The target is a DUF2442 domain-containing protein from Pseudomonadota: MYPSVKHVVPAEDYTLSIDFDNGERGTLDMKPFLDFGVFQRLKDRAAFNRVRVVFDTVEWDTGIDLDPEFVYRKCRLLNTQQSDAPTHISESAKPA

The starting nanobody, numbered sequentially along its chain: QVQLVESGGGSVQAGGSLRLSCAASGVTFGIDIMGWFRQAPGKQREFVAAILWTDRHKYYADSVKGRFTITRDNAKNTMYLQMDSLKPEDTAVYYCNALVEESPDNYQIYWGQGTQVTVSS

In silico complex, binder last:
Amino acid sequence: MYPSVKHVVPAEDYTLSIDFDNGERGTLDMKPFLDFGVFQRLKDRAAFNRVRVVFDTVEWDTGIDLDPEFVYRKCRLLNTQQSDAPTHISESAKPA
Amino acid sequence: QVQLVESGGGSVQAGGSLRLSCAASGVTFGIDIMGWFRQAPGKQREFVAAILWTDRHKYYADSVKGRFTITRDNAKNTMYLQMDSLKPEDTAVYYCNALVEESPDNYQIYWGQGTQVTVSS
């Protein structure tokens, strides 16, 4: 089971800032996917910006949605990787 | 080198069924999305279907919804297109493609050579 998306904010560089329900946060880069099939509609900036949380993932007004496992695994997490220690912010609000 | 090979094309009467396969080889890191496109003579290549990592997220052109089913076997790096209730307007060369992650944040799109599907009245 993968964490659910709680909040999403689109950016001008075709990335999504995502907050997960487990407290993790990260960035999903959509640029590689925009040339692929149905995702081409999202090259339009206004269309890309019309994204929202639906259930446990994100969906655009065009009807395109993403697999929540895909979102989590492809998201570059912004948790504290500076120490290589596994003990920080991403766990149950236990600060190091 | 990544290669995509389609198979399963052929001729069938209207109302019939065909199943296309697309096998990927040479993939080292992963395939994020696979899809099918088709091109009839004198027309532009058009989108048919695509599938993300799992069978849960599939995308179809309106013209094939309810008749075509895309699936993916990640263990074999193979994608399938089950085509039911075929119509003469489905006649085309069908191409598979894939978005391959060659290394972290390094993506490339590969295309197959195509397989002919002919649907007669």
């Amino acid at each position: 089971m993968y964490p659910s998306v709680k909040h999403v904010v689109p950016a001008e560089d075709y990335t999504l800032s995502i907050d997960f329900d487990n407290g993790e946060r990260g960035t999903l880069d959509m640029k590689p996917f925009l040339d692929f099939g149905v995702f081409q509609r999202l090259k339009d900036r206004a269309a890309f910006n019309r994204v929202r949380v639906v259930f446990d993932t994100v969906e655009w007004d065009t009807g395109i949605d993403l697999d929540p496992e895909f979102v989590y695994r492809k998201c570059r997490l912004l948790n504290t990787q500076q120490s290589d220690a596994p003990t920080h912010i991403s766990e149950s609000a236990k600060p190091a | 080198q990544v290669q995509l090979v389609e198979s399963g094309g052929g001729s069938v009467q209207a109302g019939g069924s065909l199943r296309l396969s697309c096998a990927a080889s040479g993939v080292t890191f992963g395939i994020d999305i696979m899809g099918w496109f088709r091109q009839a003579p004198g027309k532009q290549r058009e989108f048919v279907a695509a599938i993300l990592w799992t069978d849960r997220h599939k995308y179809y052109a309106d013209s094939v919804k309810g008749r075509f089913t895309i699936t993916r076997d990640n263990a074999k790096n193979t994608m399938y297109l089950q085509m039911d209730s075929l119509k003469p307007e489905d006649t085309a060369v069908y191409y598979c493609n894939a978005l391959v992650e060659e290394s972290p944040d390094n993506y490339q799109i590969y295309w197959g050579q195509g397989t002919q599907v002919t649907v007669s009245s």

All structures are computed, and each change in binding comes from a model's rating of the predicted interface, not from measurement.

Q: What happens when the binder's CDR3 changes alanine 98 to tryptophan, leucine 99 to aspartate and aspartate 105 to tyrosine? On the target, these respectively graze Phe36, rest against Pro32 and Phe33, and form a salt bridge with Arg76.

A: Predicted binding is weaker, and no reliable pose emerges. A charge beside nonpolar rings is a plausible cost, though the added bulk or the removed acid could also matter.

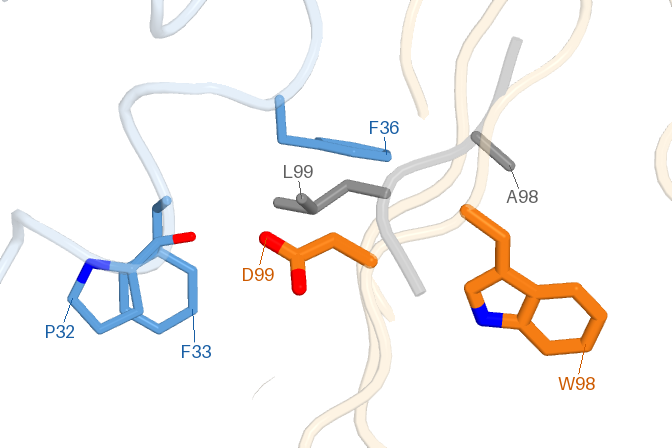
Leucine 99 to aspartate and alanine 98 to tryptophan near target Pro32, Phe33 and Phe36, with old side chains gray, new ones orange and target residues blue. Throughout, dashed lines are the polar contacts of just the one model drawn; only those that persist from model to model count as bonds in the text.

Q: What about aspartate 32 to glutamate in CDR1, with aspartate 55 to glutamate in CDR2? Asp32 touches the target's Phe33 and Phe70 and pairs with its Lys74; Asp55 has no lasting contact.

A: The modelled interface improves, and this becomes the working design. Glu32 leaves the rings, lying along target Lys74 and keeping the salt bridge. Glu55 has no steady partner, but binder Thr54 now meets target Asp67 and Glu69. The longer acids may fit better, though their contributions cannot be separated.

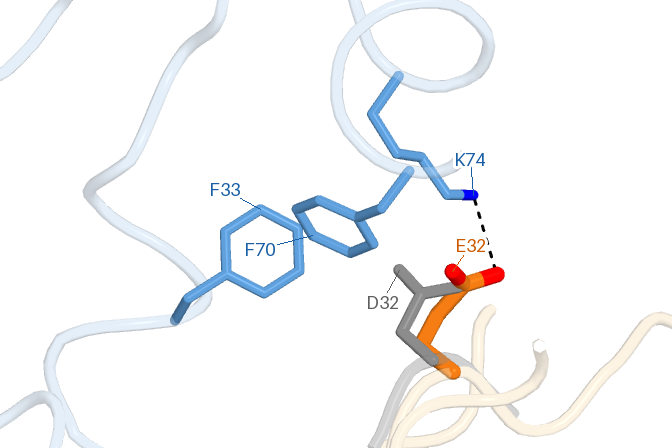
Aspartate 32 to glutamate beside target Phe33, Phe70 and Lys74.

Q: Suppose we change leucine 52 to tryptophan, arginine 56 to threonine and glutamate 101 to leucine? Leu52 sits against the target's Phe70, Arg56 pairs with its Asp67 and Glu69, and Glu101 with its Lys74.

A: This candidate is expected to be a weaker binder. Trp52 spreads over target Phe39, Leu66, Asp67 and Phe70, but the salt bridges from positions 56 and 101 vanish. The extra packing probably fails to repay them.

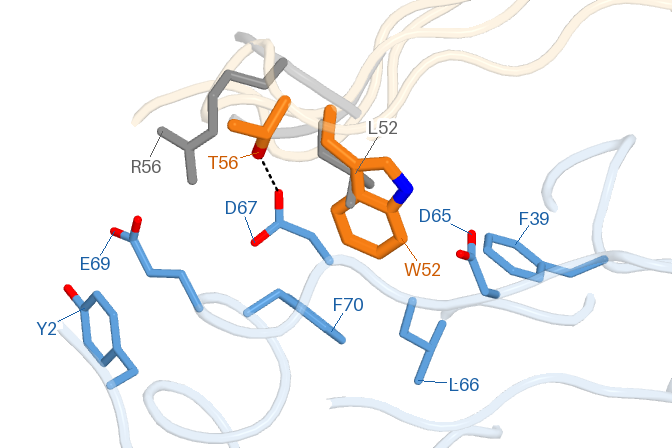
Leucine 52 to tryptophan and arginine 56 to threonine near target Phe39, Asp67, Glu69 and Phe70.

Q: How do histidine 57 to glutamine and aspartate 105 to glycine fare? His57 hydrogen-bonds to the target's Asp65 and lies along its Leu66 and Asp67; Asp105 now lacks a steady partner.

A: The candidate is inferior by the score. Gln57 still bonds to target Asp65, while its backbone partner switches from Asp65 to Asp67. That hardly explains the decline; glycine may loosen CDR3.

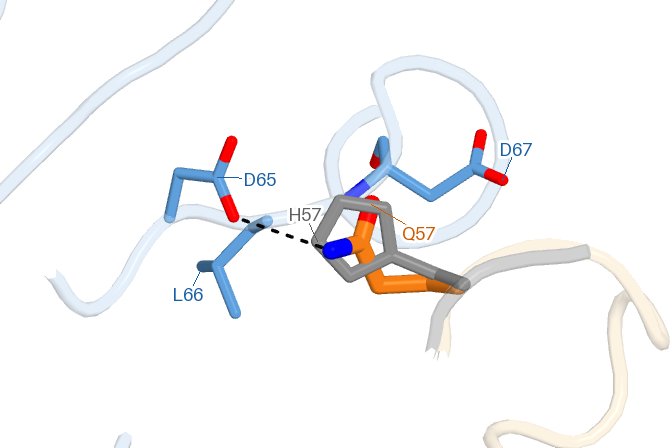
Histidine 57 to glutamine beside target Asp65, Leu66 and Asp67.

Q: What follows from glycine 35 to leucine and leucine 99 to proline? Gly35 brushes the target's Phe36, and Leu99 leans on its Phe33 and Phe36.

A: The modelled interface deteriorates sharply, leaving no dependable pose. Leu35 may crowd the target's ring, while proline removes a well-placed nonpolar side chain and constrains the backbone.

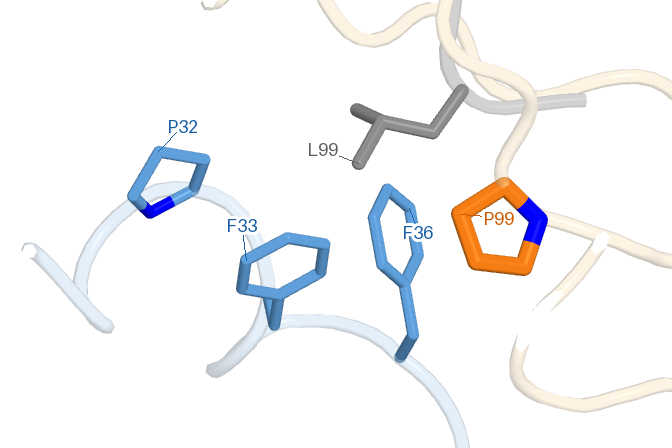
Leucine 99 to proline near target Pro32, Phe33 and Phe36.

Q: And histidine 57 to tyrosine with tyrosine 59 to methionine? Both original residues hydrogen-bond to the target's Asp65 backbone, His57 also bonds to that side chain, and Tyr59 covers target Val38 and Phe39.

A: Predicted binding weakens. The packing survives, and Tyr57 bonds to the target's Leu66 backbone, but the hydrogen bonds to Asp65 disappear. This loop seems to need polar partners as well as coverage.

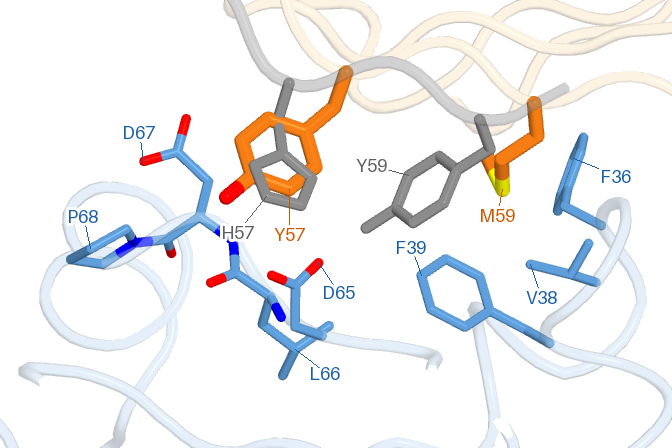
Histidine 57 to tyrosine and tyrosine 59 to methionine near target Val38, Phe39, Asp65 and Leu66.

Q: What do glutamate 32 to lysine and threonine 54 to serine do? Glu32 pairs with the target's Lys74, while Thr54 hydrogen-bonds to its Asp67 and touches its Glu69.

A: We expect a much weaker binder, with no trustworthy pose. Repulsion between the new lysine and target Lys74 is the likeliest cause, although serine may contribute.

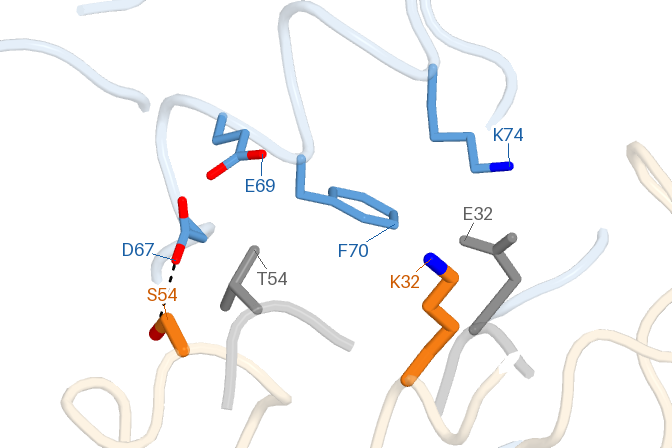
Threonine 54 to serine and glutamate 32 to lysine near target Asp67, Glu69 and Lys74.

Q: What if we combine glutamate 32 to aspartate, glycine 35 to leucine and isoleucine 109 to leucine? Glu32 holds the target's Lys74, Gly35 skims its Phe36, and Ile109 skims its Asp35 and Phe36.

A: Predicted binding is far weaker, and the pose is uncertain. Asp32 worked in the starting design, so suspicion falls on Leu35, shared with an earlier collapse but never tested alone.

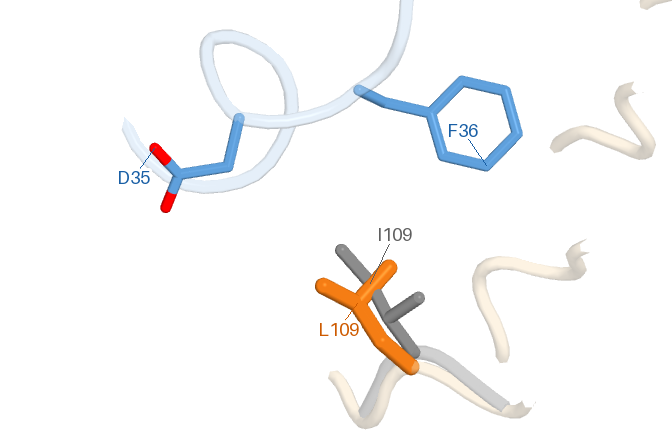
Isoleucine 109 to leucine near target Asp35 and Phe36, with the variant laid onto the earlier pose.

Q: Where do isoleucine 33 to phenylalanine and tyrosine 107 to methionine take us? Ile33 nestles against the target's Phe36 and Phe39, and Tyr107 against its Pro32 and Phe33.

A: The score is essentially unchanged, so the working design stays. The binder's new phenylalanine also reaches target Phe70, and Met107 trades target Pro32 for Lys74. Binder Thr54 loses its packing, so gains and losses may cancel.

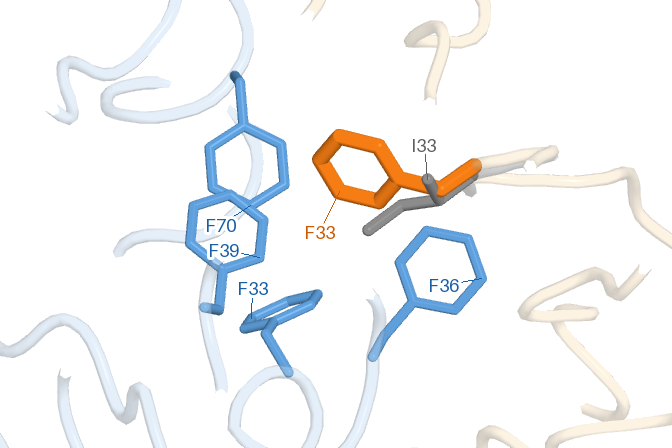
Isoleucine 33 to phenylalanine among target Phe33, Phe36, Phe39 and Phe70.

Q: How about threonine 54 to isoleucine with histidine 57 to glutamine? Thr54 contacts the target's Asp67 and Glu69, while His57 follows its Asp65 to Asp67 loop.

A: The modelled interface improves greatly, giving a new working design. Ile54 packs against target Arg73, and Gln57 bonds to target Asp65 and the Asp67 backbone. Binder Glu55 settles against target Asp67 and Glu69, while binder Trp53 and Arg56 lose contacts. Gln57 also appeared in an inferior candidate, so the gain may come from Ile54 or from the pair resettling CDR2.

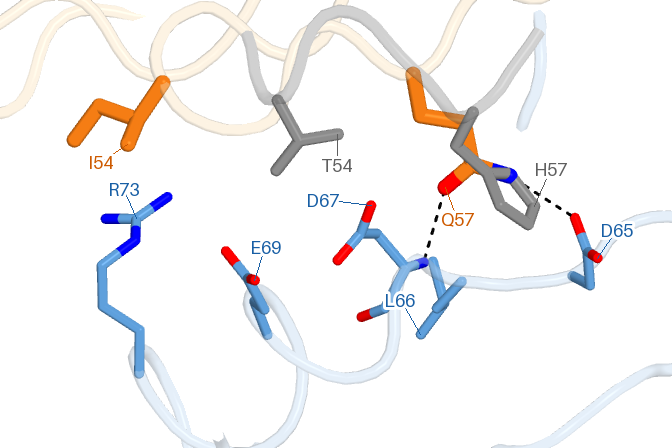
Histidine 57 to glutamine and threonine 54 to isoleucine near target Asp65, Asp67, Glu69 and Arg73.

Q: What comes of isoleucine 33 to alanine and arginine 56 to glycine? Ile33 now touches the target's Phe33 and Phe36, and Arg56 has no steady contact.

A: Predicted binding holds level. Ala33 keeps only target Phe36, and Gly56 has no partner. Neither long side chain seems necessary in this arrangement.

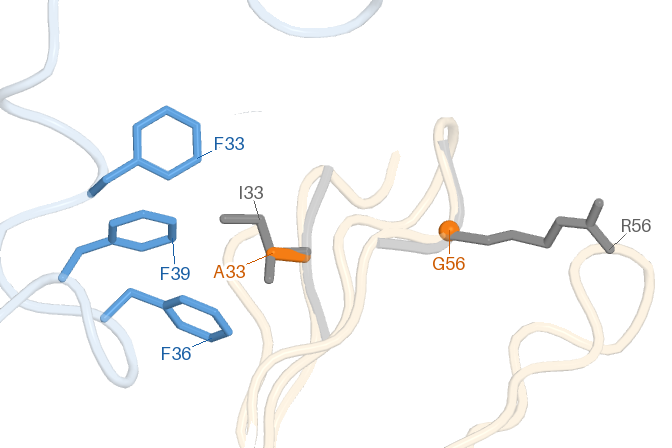
Isoleucine 33 to alanine and arginine 56 to glycine, with target Phe33, Phe36 and Phe39.

Q: What if isoleucine 33 to alanine, at those same target rings, comes with lysine 58 to threonine? Lys58 makes no lasting contact.

A: The modelled interface is about as good as before. Ala33 again retains target Phe36, and Thr58 stays unengaged, which probably explains the tolerance.

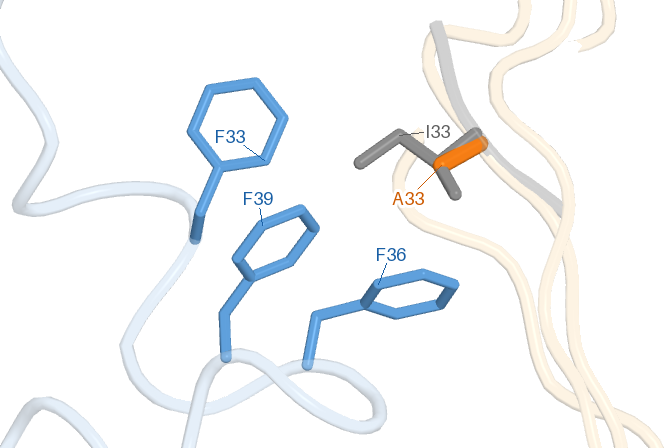
Isoleucine 33 to alanine beside target Phe33, Phe36 and Phe39.

Q: How does CDR3 respond to asparagine 97 to isoleucine and alanine 98 to proline? Asn97 rests on the target's Phe36, which Ala98 only grazes.

A: The candidate is far inferior by the score and has no convincing pose. A branched side chain followed by proline may distort the base of CDR3, where it meets that ring.

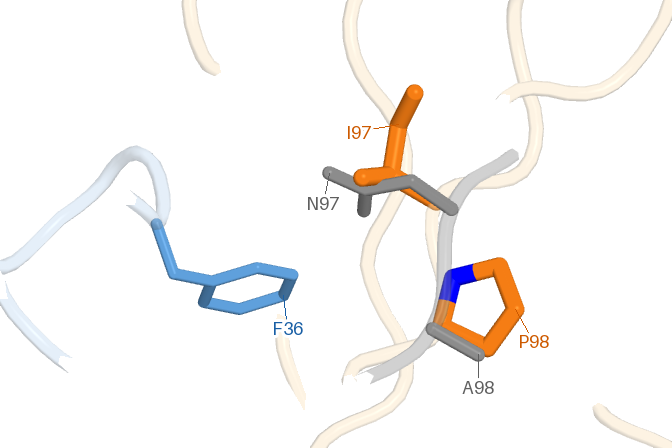
Asparagine 97 to isoleucine and alanine 98 to proline beside target Phe36.

Q: What about aspartate 105 to tyrosine and asparagine 106 to tyrosine, where neither original residue holds the target steadily?

A: Predicted binding barely moves. The pose shifts: Tyr105 touches target Arg76 and Ala85 and hydrogen-bonds to Gln82 and the His88 backbone, while Tyr106 lies against His88. These contacts mostly involve the target's tail, which may be too flexible to reward them.

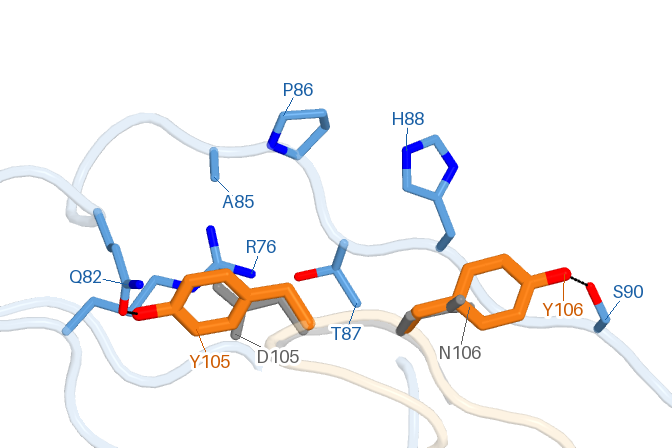
Aspartate 105 to tyrosine and asparagine 106 to tyrosine near target Arg76, Gln82 and His88, with the old binder laid onto the new pose.

Q: Suppose valine 100 to isoleucine joins isoleucine 33 to alanine and arginine 56 to glycine? Of the original residues, only Ile33 holds the target, at Phe33 and Phe36.

A: The score is again much the same, and the working design stands. Ala33 keeps target Phe36, and binder Leu52 gains target Phe39. Ile100 finds no partner, so its extra carbon apparently adds little.

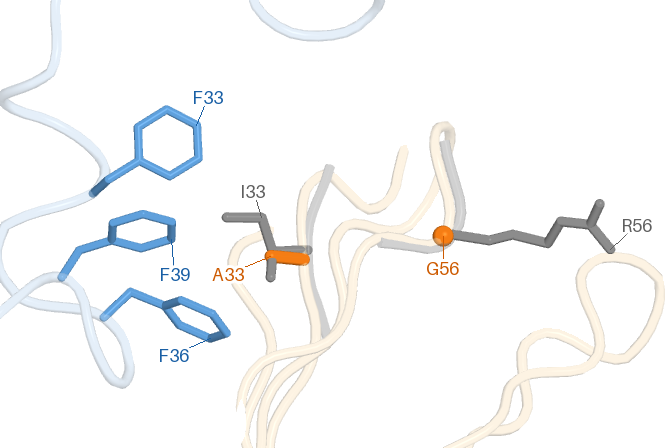
Isoleucine 33 to alanine and arginine 56 to glycine, shown with target Phe33, Phe36 and Phe39.

Q: Suppose glycine 30 to isoleucine joins isoleucine 33 to alanine and arginine 56 to glycine? Gly30, like Arg56, lacks a steady contact, while Ile33 meets the target's Phe33 and Phe36.

A: This is expected to be a stronger binder and becomes the working design. Ala33 keeps target Phe36, and binder Leu52 again gains target Phe39. The other two mutations were neutral together, so Ile30 makes the difference in this background. It has no steady target contact, so the contacts offer no explanation; it may stiffen CDR1.

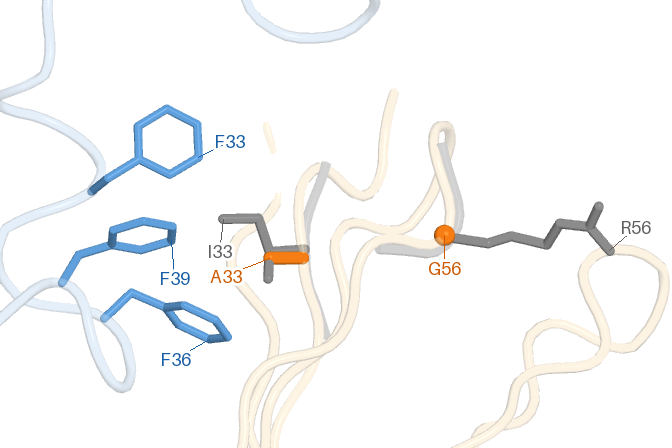
Isoleucine 33 to alanine and arginine 56 to glycine, drawn with target Phe33, Phe36 and Phe39.

That candidate is the best overall, with a confidently modelled interface and far stronger predicted binding than the start: QVQLVESGGGSVQAGGSLRLSCAASGVTFIIEAMGWFRQAPGKQREFVAAILWIEGQKYYADSVKGRFTITRDNAKNTMYLQMDSLKPEDTAVYYCNALVEESPDNYQIYWGQGTQVTVSS

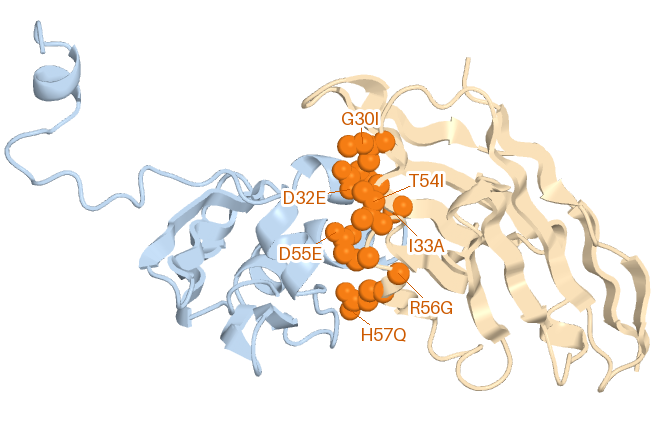
The final complex, with the target pale blue, the binder pale orange and side chains that differ from the start as orange spheres.

The predictions favor a binder that covers the target's aromatic patch and meets the charges around it. Binder Leu99, Asn97, Ala33 and Ile109 surround target Phe36, Leu52 covers target Phe39 and Phe70, and Phe47 and Tyr59 cover target Val38. Acids at binder positions 32, 55, 101 and 105 pair with target Arg73, Lys74 and Arg76, with nonpolar Ile54 against Arg73. Binder Gln57 and Tyr59 supply hydrogen bonds to the target's Asp65 loop. Ile30 appears to help indirectly, while position 33 tolerates both small and large nonpolar side chains.

Although these changes were only tried in combination, the predictions argue against a positive charge at binder position 32, bulk at 35, proline at 98 or 99, an acid at 99, and giving up the hydrogen bonds to target Asp65. Reaching for the target's tail brings no predicted gain.